The binder covers a largely helical face of an archaeal winged helix-turn-helix domain-containing protein. Small and nonpolar side chains line the middle of this surface, charged ones border it, and neighbouring strands add a tryptophan and a tyrosine.

Target sequence: MIEFEKDIGTNAGKVWNALKSSGALNKRQLTSKTNLKEQEISASIGWLAREGKIDWDEKTKTYKLK

Starting minibinder, 87 residues: MSREDMAEFVKDFAEAYQALIKLAKSGKTPPGTSTSEILKDVVEFLKKIFGDELPELIDVLDEKIKKAGKEEAAIYALFRDRLKAKM

Folding the sequences together gives this model.
Amino acid sequence: MIEFEKDIGTNAGKVWNALKSSGALNKRQLTSKTNLKEQEISASIGWLAREGKIDWDEKTKTYKLK
Amino acid sequence: MSREDMAEFVKDFAEAYQALIKLAKSGKTPPGTSTSEILKDVVEFLKKIFGDELPELIDVLDEKIKKAGKEEAAIYALFRDRLKAKM
Repeated sequence: MIEFEKDIGTNAGKVWNALKSSGALNKRQLTSKTNLKEQEISASIGWLAREGKIDWDEKTKTYKLK
Repeated sequence: MSREDMAEFVKDFAEAYQALIKLAKSGKTPPGTSTSEILKDVVEFLKKIFGDELPELIDVLDEKIKKAGKEEAAIYALFRDRLKAKM
């Protein structure tokens, strides 16, 4: 069972900040940079996608801010 | 995008969908967050990313449905059905 300590707004904000400060990052790099659990990263990426704030770069296989 | 990359990407977004549904059900999303809207938005993002490669993604989803555990396969089926309905 996946357990989430913080709401999605807080965790998505951490992911957004990592992408803002570091540029495009893959999922492993996001996990390391934010110290979030893998499922928290997954949820955050999905949430940012819903907000229209994130893109995917297939050449580098990384997520980036729009 | 290679089929291996497609499989990995759609697995990431199945995990994202599952996690978001759990967050919504546990009250950790803003009030009024709709689980049907979460599915719609995730599918719409997949359509944007894959574009003309959507038929290949659907084949990948069909393969993953056969191999995945029941909970994961159900999510892939939801994605596939929504993607096919738009074609």

All structures here are computed, and each verdict on binding comes from assessing those models, with nothing measured. Each round mutates the incumbent, the best design so far. Residues belong to the binder unless marked as the target's.

## Round 1: Both contact helices

The mutations are Phe9Ile, Ala19Phe, Ile38Glu and Phe45Tyr. Originally, Phe9 rests on target Trp56, Ala19 on target Phe4 and Ala43, Ile38 on target Arg50, and Phe45 on target Ala49 and Ile54.

The set is expected to weaken binding greatly. No reliable bound arrangement emerges, so contacts cannot explain the loss, though crowding at position 19 is plausible.

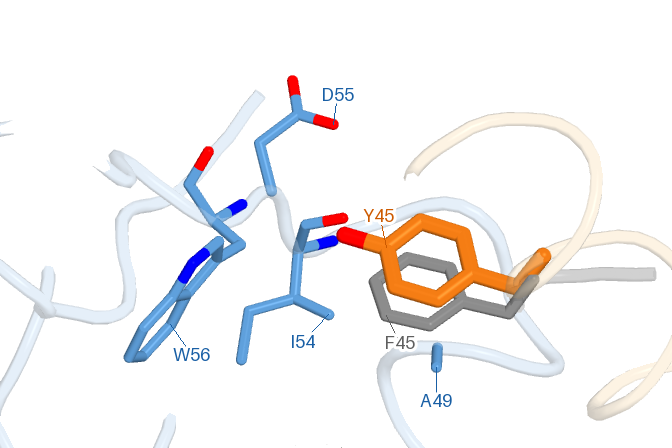
Phe45Tyr, overlaid on the earlier pose, with the old side chain gray, the new one orange, and target Ala49, Ile54, Asp55 and Trp56 blue. Here and below, any dashes link polar atoms that lie close in one sampled model; only those that persist from model to model count as bonds in the text.

## Round 2: Positions 5 and 13

Asp5Ser replaces a salt bridge partner of target Lys61, and Phe13Met replaces a ring lying against target Ile45 and Tyr63.

The pair is predicted to be affinity-enhancing and is carried forward. Ser5 hydrogen-bonds to the backbone of target Glu58, while Glu8 takes over the bridge to target Lys61. Met13 still touches target Tyr63, which now also meets Phe9 and hydrogen-bonds to Asp12. Flexible methionine may let the helix settle better, but neither mutation is tested alone.

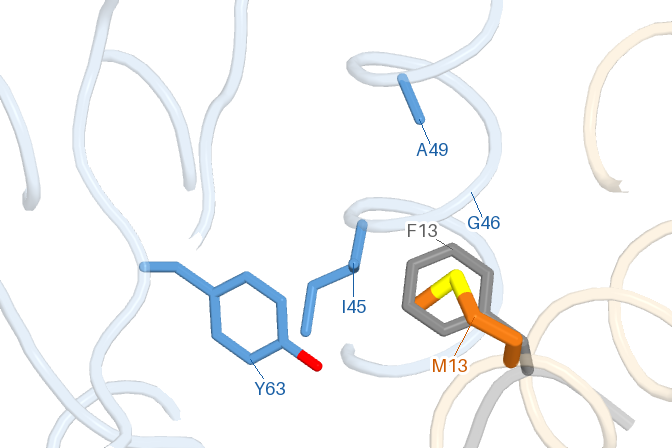
Phe13Met beside target Ile45, Gly46, Ala49 and Tyr63.

## Round 3: Around the central patch

Met1Arg, Ala16Ile, Leu20Tyr and Pro30Phe come together. Met1 touches target Glu58, and Ala16 grazes target Ser42, Ala43 and Gly46. Leu20 sits among target Ile8, Ala43, Gly46 and Trp47, and Pro30 leans on that tryptophan.

These mutations leave the modelled hold on the target much looser. Ile16 and Phe30 find packing partners and Tyr20 hydrogen-bonds to the backbone of target Ala43, but Arg1 has no lasting contact, Ala19 loses its packing, and Asp12 loses its bridge to target Lys27. Added bulk probably displaces the first helix.

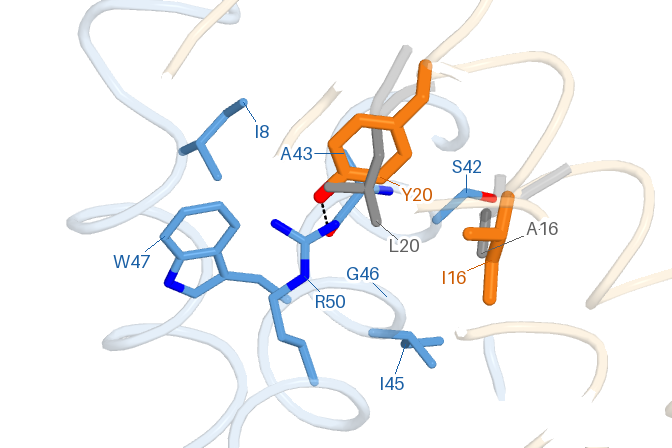
Leu20Tyr and Ala16Ile with target Ser42, Ala43, Ile45, Gly46 and Trp47.

## Round 4: Acids on the second helix

Glu37Ile and Asp41Glu both face target Arg50, which Glu37 only brushes and Asp41 holds through packing and a salt bridge.

This variant is predicted to be a far weaker binder than the incumbent. Ile37 stays marginal, and Glu41 touches the arginine without bridging to it. Ile38 also parts from that arginine, and Leu20 from target Trp47. The bridge may depend on aspartate's shorter reach as well as its charge.

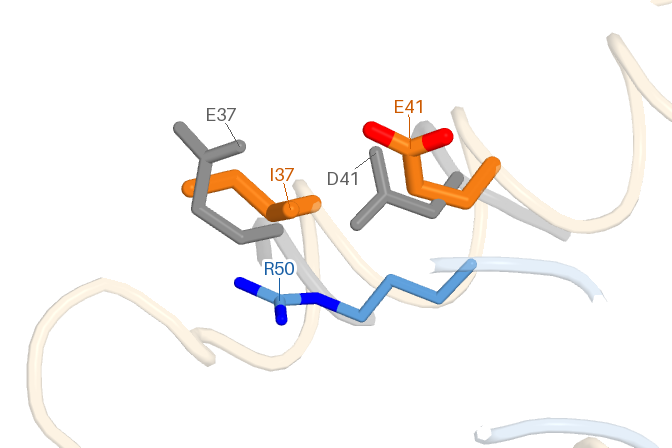
Asp41Glu and Glu37Ile next to target Arg50.

## Round 5: Positions 19 and 20

Ala19Ser adds a hydroxyl against target Ser42 and Ala43. Leu20Ile reshapes the side chain lying on target Ile8, Ala43, Gly46 and Trp47.

Computed affinity is sharply diminished versus the incumbent. Ser19 hydrogen-bonds to the backbone of target Gln39, but Ile20 misses target Ile8, and Ser5 and Ile38 lose contacts farther away. Even conservative changes seem able to disturb this close fit.

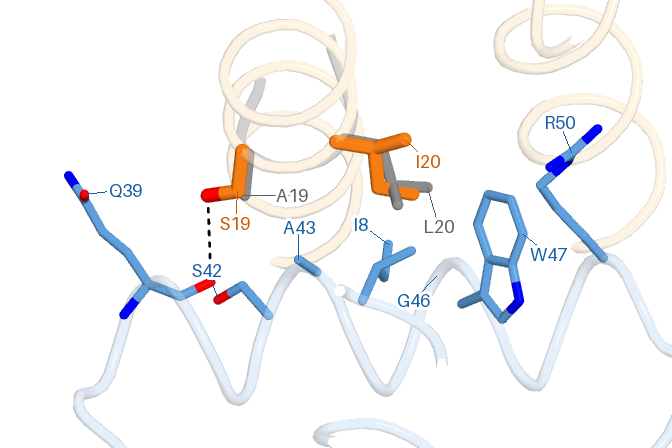
Leu20Ile and Ala19Ser with target Ile8, Gln39, Ala43, Gly46 and Trp47.

## Round 6: Loop and second helix

Lys28Phe and Pro30Trp enlarge loop residues, while Phe45Leu and Ile49Val shrink helix residues. Lys28 skims the target's first helix, Pro30 touches target Trp47, Phe45 covers target Ala49 and Ile54, and Ile49 meets target Trp56.

In the prediction, this binder underperforms the incumbent by a wide margin. Phe28 and Trp30 reach target Phe4 and Trp47 respectively, but Leu45 keeps only target Ala49, Val49 falls out of steady contact, and Leu20 loses some packing. The new rings apparently cannot compensate.

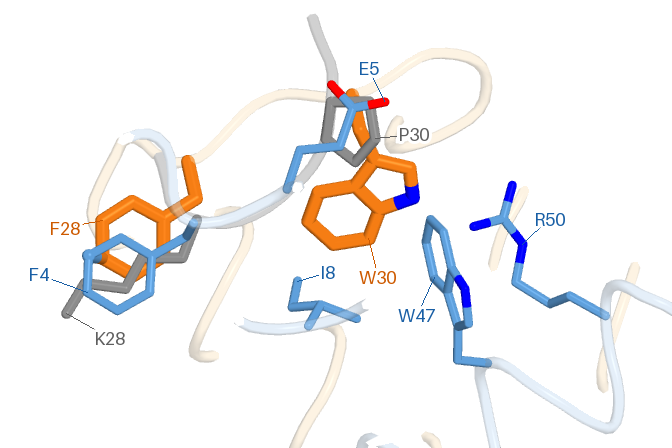
Lys28Phe and Pro30Trp near target Phe4, Ile8 and Trp47, with the old binder overlaid on the new pose.

## Round 7: Along the first helix

This round combines Ser5Glu, Ala19Glu, Lys22Thr and Leu23Tyr. Ser5 bonds to the backbone of target Glu58, Ala19 lies on target Ser42 and Ala43, Lys22 grazes target Gln39, and Leu23 touches target Ile8.

The combination is expected to weaken binding severely, and it yields no trustworthy complex to inspect. One possibility is that glutamate is too large and too charged for the snug site at position 19.

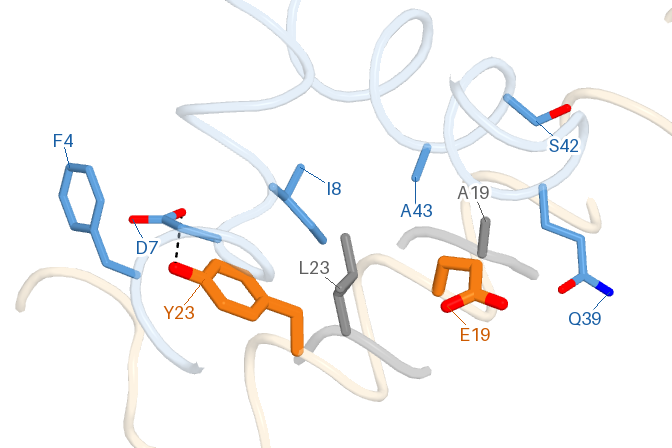
Leu23Tyr and Ala19Glu with target Phe4, Ile8, Gln39, Ser42 and Ala43.

## Round 8: Two aromatic rings

Leu20Tyr and Thr33Phe alter residues that both touch target Trp47, with Leu20 also covering target Ile8, Ala43 and Gly46.

The prediction marks this pair as strongly affinity-reducing. The binder's placement becomes uncertain, leaving no contacts to interpret. As in round 3, tyrosine may be too bulky at position 20.

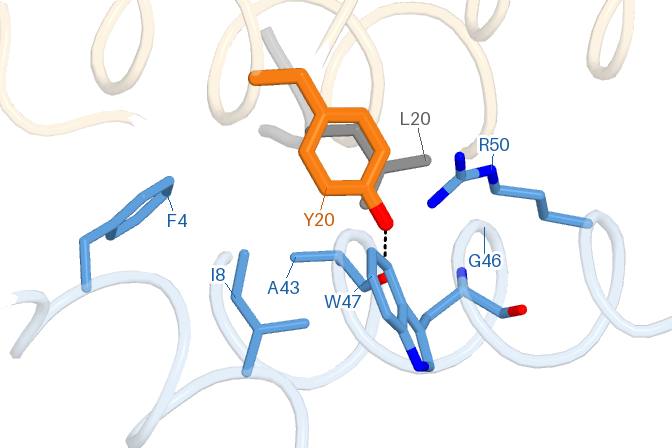
Leu20Tyr among target Ile8, Ala43, Gly46 and Trp47.

## Round 9: Charged positions 15 and 37

Glu15Arg reverses a charge paired with target Lys27, and Glu37Asp shortens a side chain that brushes target Arg50.

The modelled hold is left about as it was, and the incumbent stays. Arg15 now sits near the like-charged lysine, Asp37 remains peripheral, and Ser5 and Ala19 each give up some contact. The contacts do not explain this tolerance, though exposed salt bridges often contribute little because water competes for them.

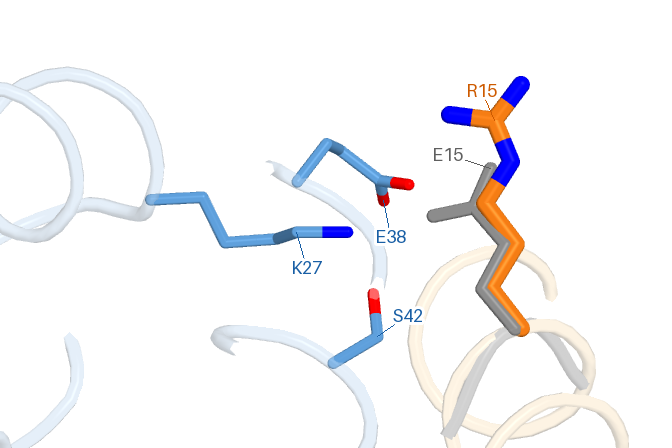
Glu15Arg with target Lys27, Glu38 and Ser42.

## Round 10: Positions 16 and 45

Ala16Glu puts an acid where alanine lightly meets target Ser42, Ala43 and Gly46. Phe45Leu removes the ring over target Ala49 and Ile54.

The variant is computed to be a much weaker binder than the incumbent, with no dependable docking. Burying a charge against the target helix could be costly, as could thinner packing at position 45, but the effects cannot be separated.

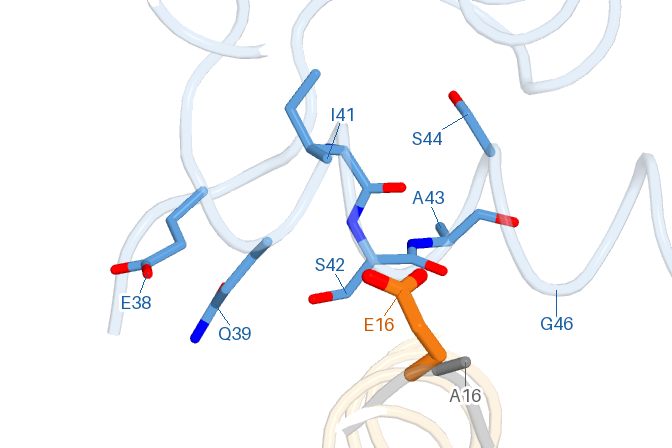
Ala16Glu, overlaid on the earlier pose, near target Gln39, Ser42, Ala43 and Gly46.

## Round 11: Around the rim

The mutations are Glu8Ile, Glu15Asp, Thr29Leu and Lys48Arg. Glu8 and Glu15 pair with target Lys61 and Lys27 respectively, Thr29 skims target Ile8 and Trp47, and Lys48 sits near the like-charged target Lys66.

Predicted affinity improves over the incumbent, and all four are kept. The binder's Ile8 lies against target Trp56 and Lys61, and Leu29 settles onto target Ile8 and Trp47, although Leu20 leaves that tryptophan. Asp15 retains the salt bridge. Arg48 bridges to target Asp55 and hydrogen-bonds to the backbone of target Ile54. Fuller nonpolar packing and the new polar links may both contribute.

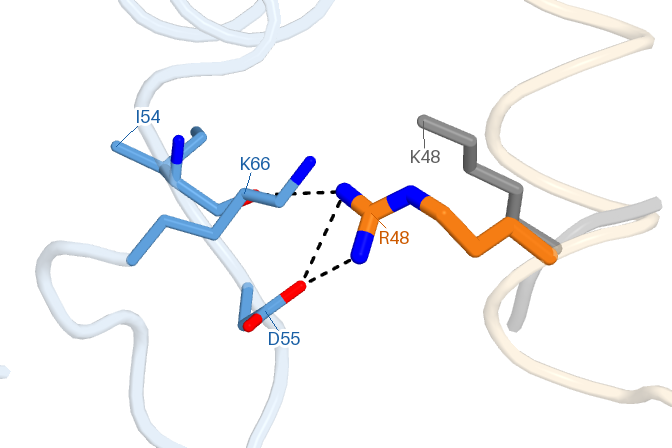
Lys48Arg with target Ile54, Asp55 and Lys66.

## Round 12: Size and charge

Ala16Leu, Leu20Lys, Pro30Glu and Glu37Tyr are applied together. Ala16 grazes the target helix where Leu20 covers target Ala43 and Gly46. Pro30 rests on target Trp47, and Glu37 brushes target Arg50.

This binder is predicted to fall far short of the incumbent, and no convincing complex forms. Likely causes are extra bulk at position 16 and charges placed against nonpolar surface.

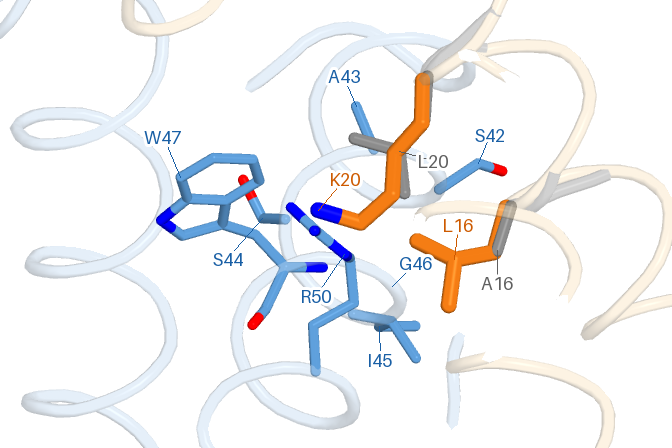
Leu20Lys and Ala16Leu, overlaid on the earlier pose, with target Ser42, Ala43, Gly46 and Trp47.

## Round 13: Positions 16 and 33

Ala16Gln lengthens the residue facing target Ser42, Ala43 and Gly46, and Thr33Met lengthens one touching target Trp47.

The pair is expected to weaken binding substantially. The model cannot place the binder reliably, but every larger residue tried at position 16 has accompanied a steep loss, which suggests a lack of room whatever the polarity.

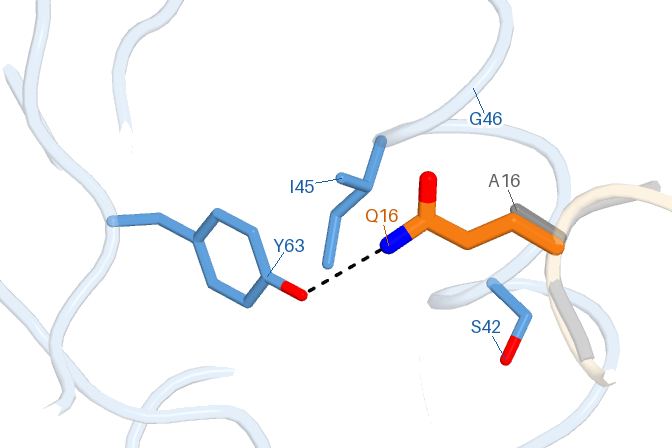
Ala16Gln beside target Ser42, Ile45, Gly46 and Tyr63.

## Round 14: The terminus and position 48

Met1Pro replaces a residue lying on target Trp56 and Glu58. Arg48Glu reverses the charge of one that engages target Ile54 and Asp55 while pressing against target Lys66.

The computed effect is affinity-enhancing, making this the new incumbent. Glu48 bridges to target Lys66 but neighbours the like-charged target Asp55. Pro1 makes no lasting contact, yet Glu4 gains a bridge to target Lys61 and Phe50 reaches target Trp56 and Glu58, perhaps using space the methionine vacates.

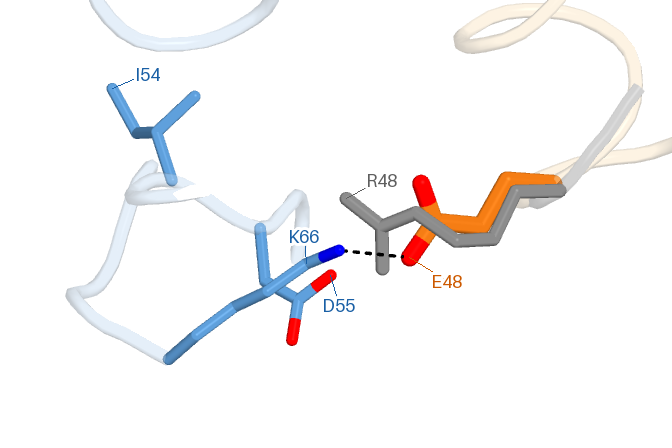
Arg48Glu with target Ile54, Asp55 and Lys66.

## Round 15: Positions 47 and 48

Lys47Val changes a residue with no regular target partner, and Glu48Arg restores arginine where glutamate pairs with target Lys66.

The predicted hold is essentially unchanged, so Lys47 and Glu48 remain. Val47 stays out of contact, and Arg48 regains its links to target Ile54 and Asp55. With an acid and a base close together on the target, either charge apparently finds a partner. This hints that Met1Pro mattered more in round 14.

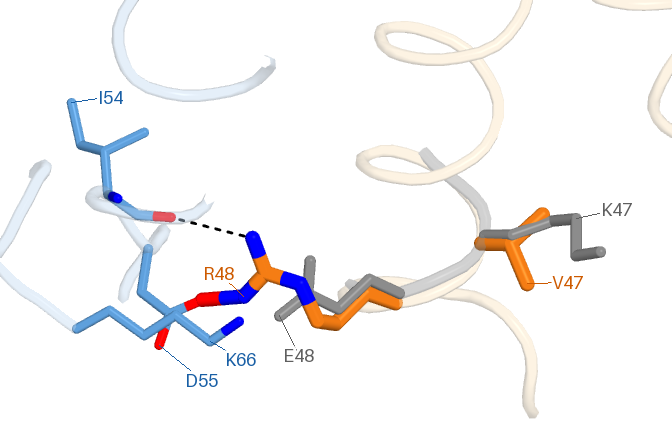
Glu48Arg and Lys47Val with target Ile54, Asp55 and Lys66.

## Round 16: Across three helices

This set is Ala16Gly, Lys22Glu, Glu53Asn and Leu61Ala. Ala16 grazes target Ser42 and Gly46, Lys22 skims target Gln39, Glu53 lies near the like-charged target Glu58, and Leu61 has no stable target contact.

The variant is predicted to be a weaker binder than the incumbent. Gly16 remains in light contact, Glu22 reaches target Ile2, Asn53 removes the charge conflict, and Leu20 regains target Trp47. These contacts do not explain the decline. Glycine may destabilize the first helix, or Leu61Ala may loosen the binder's own fold.

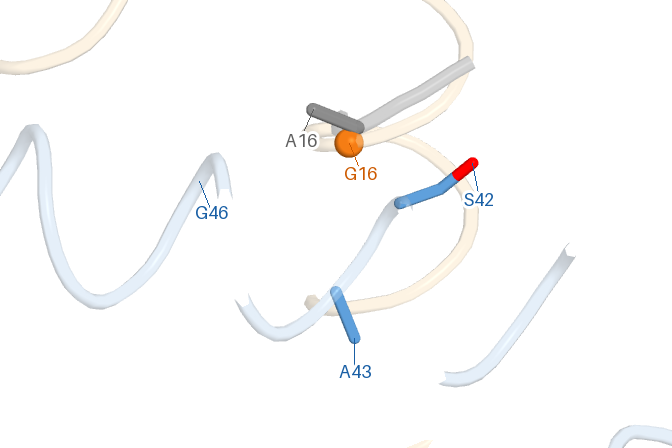
Ala16Gly beside target Ser42, Ala43 and Gly46.

## What the predictions favor

The best design is the round 14 variant, predicted to bind far better than the start. It carries Met1Pro, Asp5Ser, Glu8Ile, Phe13Met, Glu15Asp, Thr29Leu and Lys48Glu.

Final sequence: PSRESMAIFVKDMADAYQALIKLAKSGKLPPGTSTSEILKDVVEFLKEIFGDELPELIDVLDEKIKKAGKEEAAIYALFRDRLKAKM

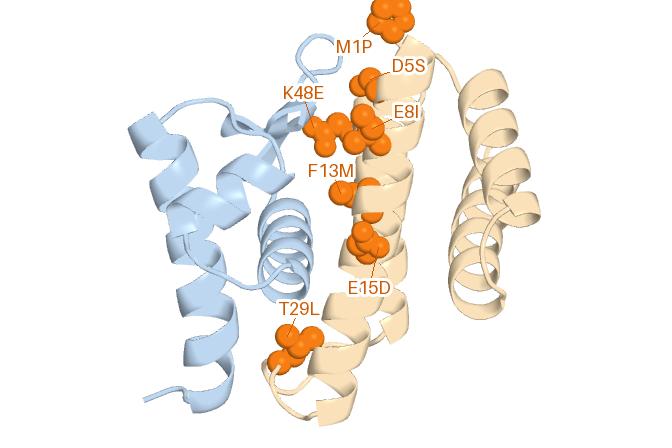
The final complex, with the target pale blue, the binder pale orange, and side chains that differ from the start as orange spheres.

Because the mutations come in groups, preferences at single positions are inferences. At the centre, the predictions favor alanine at binder positions 16 and 19 and leucine at 20, fitting closely against target Ser42, Ala43 and Gly46. Around these they favor mostly nonpolar cover: Leu29, Pro30 and Thr33 on target Trp47, Phe45 on target Ala49 and Ile54, and the binder's Ile8, Phe9, Ile49 and Phe50 on target Trp56.

The favored polar anchors are Ser5 on the backbone of target Glu58, Glu4 on target Lys61, Asp12 on target Lys27 and Tyr63, and Asp41 on target Arg50. Positions 15 and 48 appear to accept either charge. The models argue against adding bulk or charge at 16, 19 and 20, placing large side chains at 30 and 33, shrinking 45 and 49, and lengthening the acid at 41.